The target is a FkbM family methyltransferase from Comamonadaceae, or possibly one domain of it, and the starting design is a nanobody that sits against two of its loops and a strand. All structures here, and all verdicts on whether binding rises, falls or holds, come from computation rather than experiment.

Target sequence: MKALIKALAHRAGLDVMSLAYSRDYIYDRFLPGALKGHGIQAVIDIGANIGGYGELLRRVGFAGDIHSFEPCSQPFGELARKAAGDPRWHVYQKAASDRSGTAQIHTMVGSELNSFLSLRESSRKMTETGTEDVETVTLDGLDLPIDWSRTFVKIDTQGHDVKVMSGGRNVLRQAALIQSEVSFLPIYQGMPAFDEAIASLKELGFDVIGMFPVSRDSLGRVQEFDCLCVNRNLPR

Starting nanobody, numbered sequentially along the chain: EVQLVESGGGQVETGGSLRLSCQASGSISSFKQMAWFRQRPGKEREFVATIIIATDDTTYGSSVKGRFTISRDNAKSTVYLQMNSLKPEDTAVYYCYATNNPSVSWGQGTQVTVSS

The nanobody's framework residues Phe37, Phe47 and Trp106, with Tyr97 of CDR3, cover the target loop from Asp143 to Asp147. CDR2 meets the loop carrying Pro87 and Arg88, while Lys32 and Gln33 of CDR1 and Asn101 of CDR3 reach the adjoining strand at Trp89 and His90. Each step swaps binder residues in the template, the best design so far.

What does F31L+A54I+N101Q+P102G do? Asn101 hydrogen-bonds to and rests on the target's His90, Ala54 grazes Pro87, and Phe31 and Pro102 have no lasting contact. The variant is predicted to bind worse, with no reliable placement. The longer glutamine may fit His90 poorly, though any of the swaps could contribute.

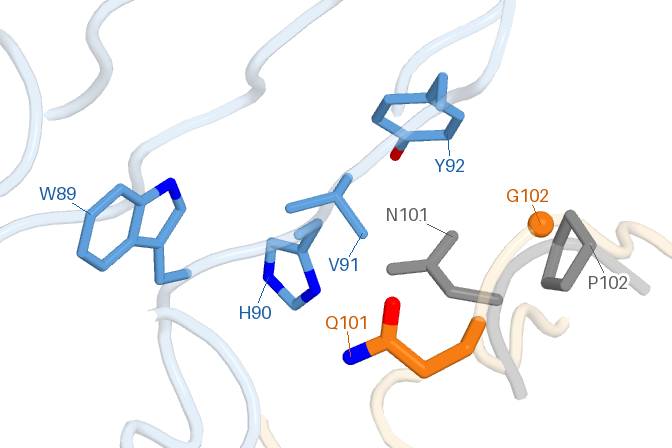
N101Q+P102G near target Trp89, His90, Val91 and Tyr92, with old side chains gray, new ones orange and target residues blue. The close-ups each come from a single predicted structure, whose polar contacts are dashed; the description keeps to bonds found in a majority of the models.

How does A35S+A54P+D57Y+N101A fare? The binder's Asp57 forms a salt bridge with Arg88, Asn101 bonds to His90, and Ala35 and Ala54 brush Pro145 and Pro87. Predicted affinity is much lower, and no clear pose emerges. Giving up two polar contacts while stiffening CDR2 with proline may be too much at once.

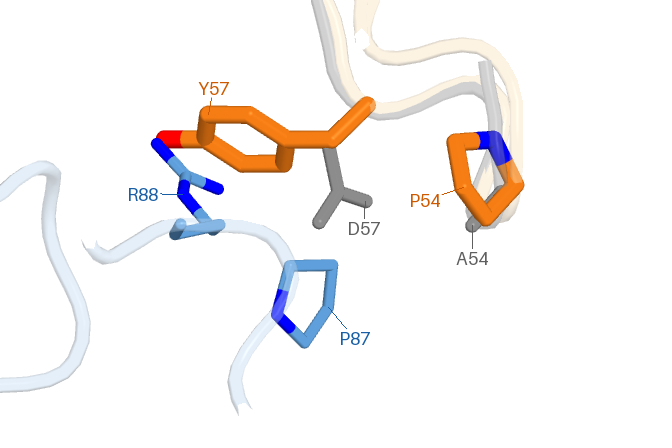
D57Y+A54P, laid onto the template's pose, beside target Pro87 and Arg88.

What about Q33L+P102G? Gln33 hydrogen-bonds to the target's His90, while Pro102 has no steady partner. This pair is predicted to be advantageous and becomes the template. Leu33 lies against His90 and Pro145, and Gly102 makes a backbone-to-backbone hydrogen bond with Val91. The binder's Lys32 gains bonds to the backbones of Ala83 and Asp86, while Thr55 loosens from Pro87. Glycine's flexibility and free backbone NH may let CDR3 meet the strand, but neither swap is tested alone.

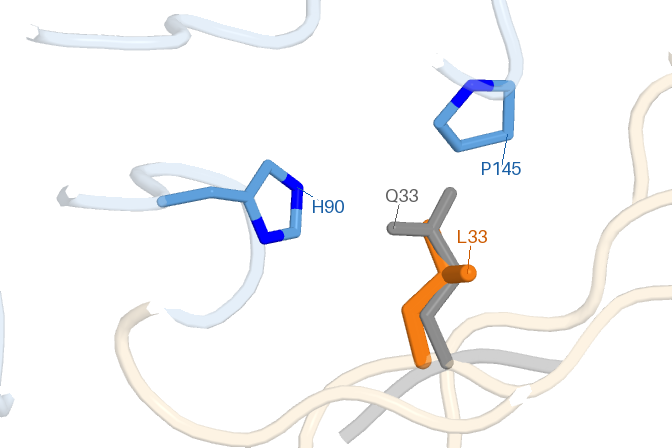
Q33L with target His90 and Pro145.

Where does F31L+N100T+N101D+G102D lead? Asn101 now rests on the target's Val91 and Gly102 bonds to its backbone, whereas Phe31 and Asn100 make no regular contact. The design is predicted to bind far worse and cannot be placed with confidence. Two carboxylates beside a nonpolar valine could be costly to strip of water.

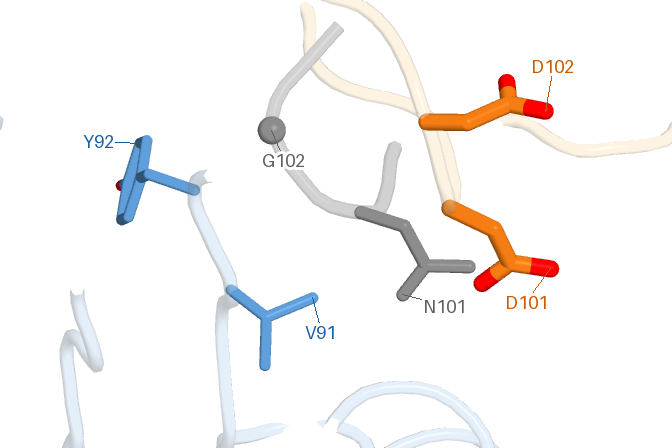
G102D+N101D, overlaid on the template's pose, near target Val91 and Tyr92.

What comes of T50S+T55S+D57G+G102P? In CDR2, Thr50 sits on Pro145, Thr55 skims Pro87 and Asp57 pairs with Arg88, while CDR3's Gly102 bonds to Val91. The swaps are predicted to be very damaging, and the pose is uncertain. Smaller side chains probably thin the CDR2 surface, and proline cannot donate a backbone hydrogen bond.

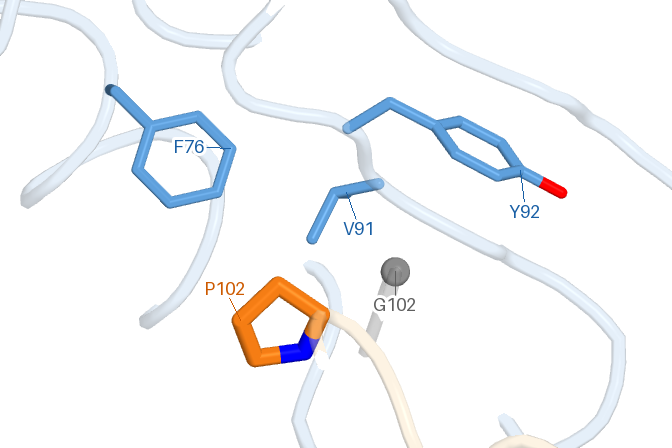
G102P in the template's pose, with target Phe76, Val91 and Tyr92.

And D57V+G102P, which changes just the partners of the target's Arg88 and Val91? Predicted affinity is again far lower, without a dependable pose. Valine cannot form the salt bridge and proline restricts the backbone, but this step cannot say which matters.

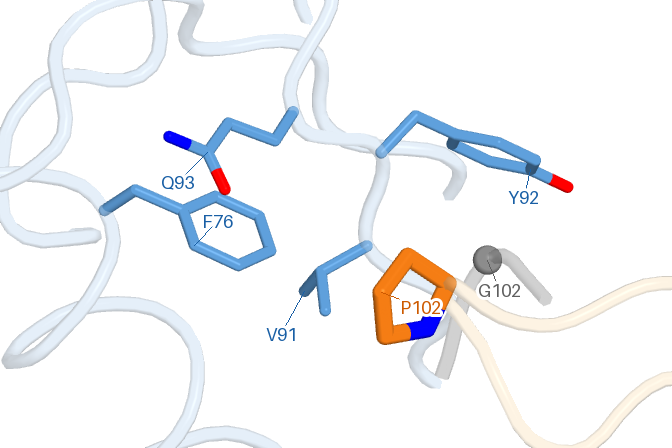
G102P, placed on the template's pose, near target Phe76, Val91, Tyr92 and Gln93.

How does L33Y+D57L compare? Leu33 touches the target's His90 and Pro145, and Asp57 lies along Arg88 in their salt bridge. This variant is predicted to bind much worse, and its position is unresolved. Tyrosine may be too bulky for the space at 33, although leucine at 57 could share the blame.

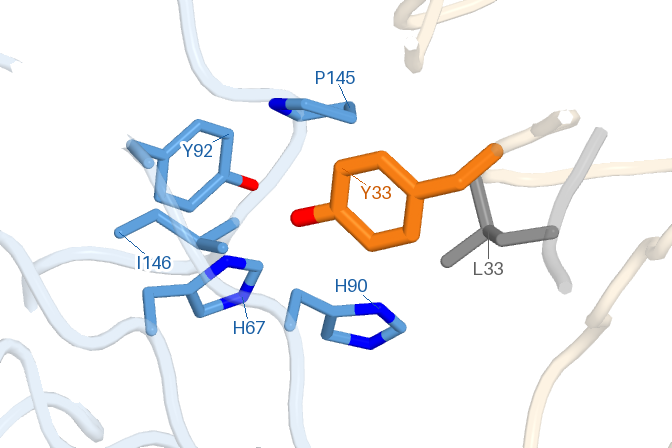
L33Y among target His67, His90, Tyr92, Pro145 and Ile146.

What is the effect of I52G+T55V+D57E+G102F? Ile52 leans on Pro87 and Arg88, Thr55 grazes Pro87, Asp57 pairs with Arg88, and Gly102 bonds to Val91. Predicted affinity falls steeply, with no convincing pose. Glutamate keeps the charge, but glycine at 52 removes a nonpolar contact, and phenylalanine may crowd the target's strand.

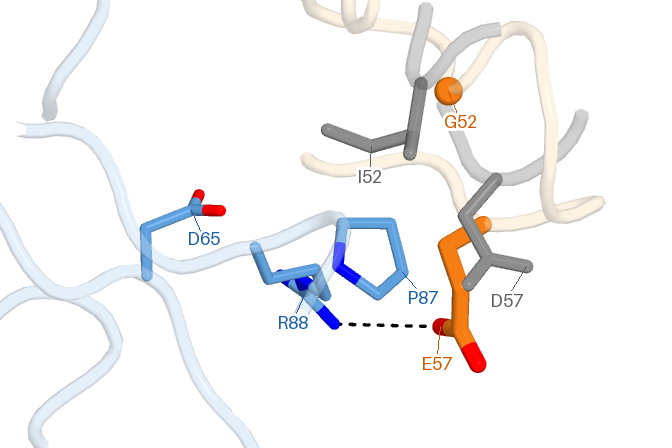
D57E+I52G near target Asp65, Pro87 and Arg88.

What happens with L33G+T50I+I52L+G102L? Leu33 and Thr50 both meet the target's Pro145, Ile52 covers Pro87 and Arg88, and Gly102 lies at Val91. The set is predicted to be highly damaging, and no pose stands out. Emptying one position while reshaping three others plausibly spoils the fit, even with nonpolar replacements.

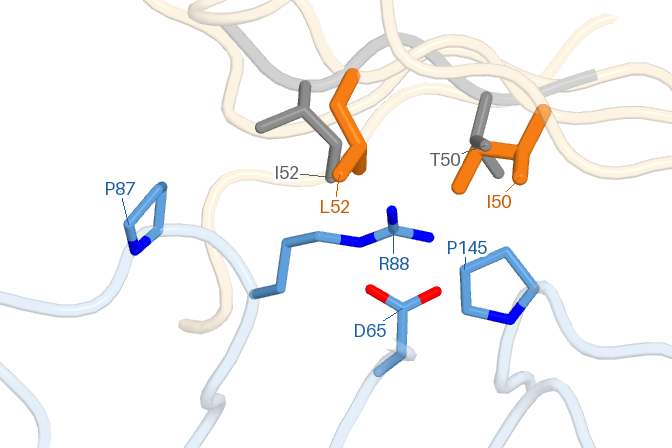
I52L+T50I with target Asp65, Pro87, Arg88 and Pro145.

What does the binder make of L33F+A35H+A54N+G102H? Leu33 rests on His90 and Pro145, the two alanines lightly touch Pro145 and Pro87, and Gly102 bonds to Val91. It is predicted to bind far worse, with no trustworthy placement. Every replacement is larger, so crowding is a reasonable guess.

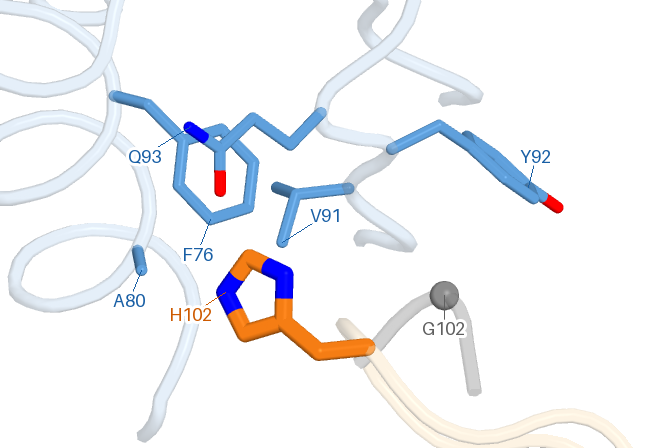
G102H, laid onto the template's pose, near target Phe76, Ala80, Val91, Tyr92 and Gln93.

How about Y97W+G102P? Tyr97 lies against the target's Pro145, and Gly102 has its backbone bond to Val91. Predicted affinity is much lower, and the pose is undetermined. Every return to Pro102 so far has gone this way, which casts suspicion on it, although the starting design accommodates that proline.

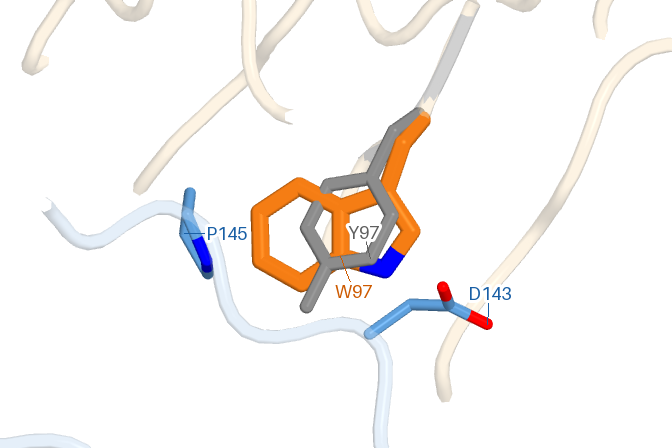
Y97W, overlaid on the template's pose, beside target Asp143 and Pro145.

What follows from L33Q+D57V+Y97W+T99S? Leu33 contacts His90 and Pro145, Asp57 pairs with Arg88, Tyr97 lies on Pro145, and Thr99 has no steady partner. This design is predicted to bind far better and becomes the template. Trp97 rests on Pro145 and Val57 against Arg88, while Gln33 only grazes its neighbors and Ser99 stays unengaged. The binder's Thr55 settles back onto Pro87, and Lys32 loses its bond to Ala83.

Tryptophan's broad ring may suit the proline, and valine can lie along arginine's hydrocarbon stem, so the salt bridge appears dispensable. No single swap can take the credit. D57V and Y97W each fared badly alongside Leu33 and Pro102, suggesting that their value depends on the surrounding residues.

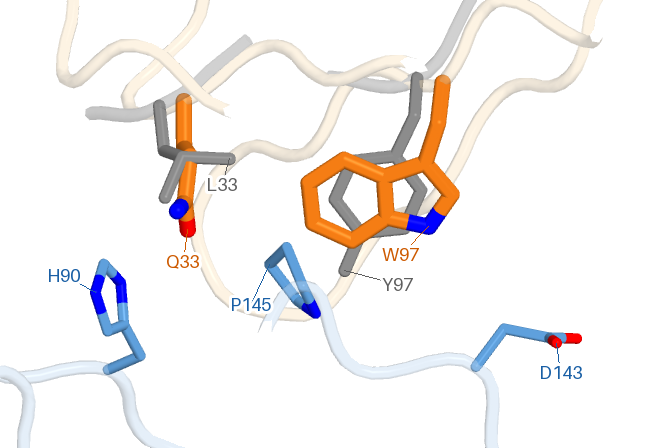
L33Q+Y97W with target His90, Asp143 and Pro145.

What does K32G+T50L+V57Y+G102N bring? Lys32 rests on Pro87 and bonds to the backbone of Trp89, Thr50 meets Pro145, Val57 meets Arg88, and Gly102 now just brushes Val91 and Tyr92. Predicted affinity is far lower, and the nanobody sits differently. Gly32 has no lasting contact, Leu50 grazes Val91, and Asn102 skims Pro87 and Arg88. Tyr57 lies on Gln93 and Lys94, bonding to the backbone of Gln93. Losing the lysine may remove an anchor for the earlier pose.

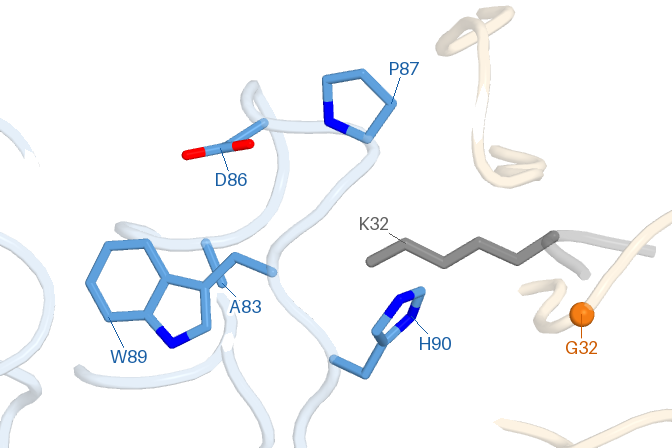
K32G near target Ala83, Asp86, Pro87, Trp89 and His90.

And T50R+I52E+N101Y+G102K? Thr50 sits on Pro145, Ile52 covers Pro87 and Arg88, and Asn101 and Gly102 lightly touch Val91. These swaps are predicted to be severely damaging, leaving no credible pose. Charged side chains probably make poor partners for the target's proline rings.

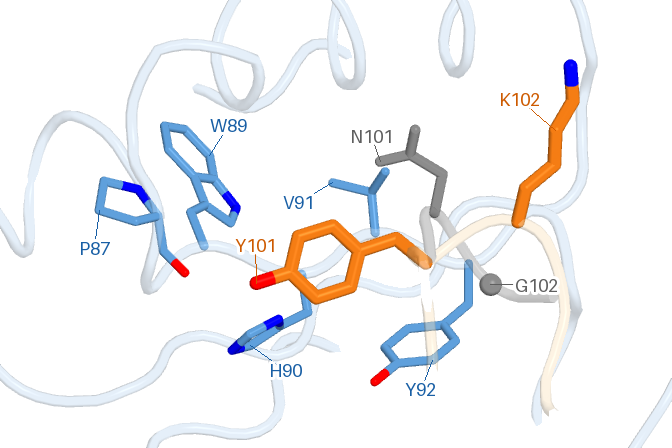
N101Y+G102K, placed on the template's pose, near target Pro87, Trp89, His90, Val91 and Tyr92.

The best design overall comes from L33Q+D57V+Y97W+T99S and differs from the start by D57V+Y97W+T99S+P102G. It is predicted to bind far better than the starting nanobody, with moderate confidence in the modelled interface.

Final sequence: EVQLVESGGGQVETGGSLRLSCQASGSISSFKQMAWFRQRPGKEREFVATIIIATDVTTYGSSVKGRFTISRDNAKSTVYLQMNSLKPEDTAVYYCWASNNGSVSWGQGTQVTVSS

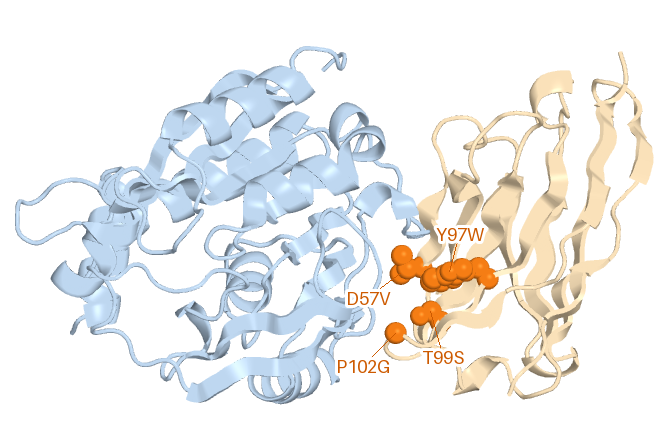
The final complex, with the target pale blue, the binder pale orange and side chains that differ from the start as orange spheres.

The predictions favor a mostly nonpolar hold on two target loops. Around Pro145, the binder's aromatic Phe37, Phe47 and Trp97 join the compact Thr50, with Trp106 on Asp143. At Pro87 and Arg88, they favor the branched Ile52, Thr55 and Val57, with the long Lys32 reaching Trp89's backbone. Both improvements carry glycine at 102, and position 33 accommodates glutamine or leucine, depending on context.

The predictions disfavor glycine at 32 or 52, aromatic rings at 33, charges facing the prolines, and replacing Gly102. Since every step combines swaps, these are leanings rather than rules for single residues.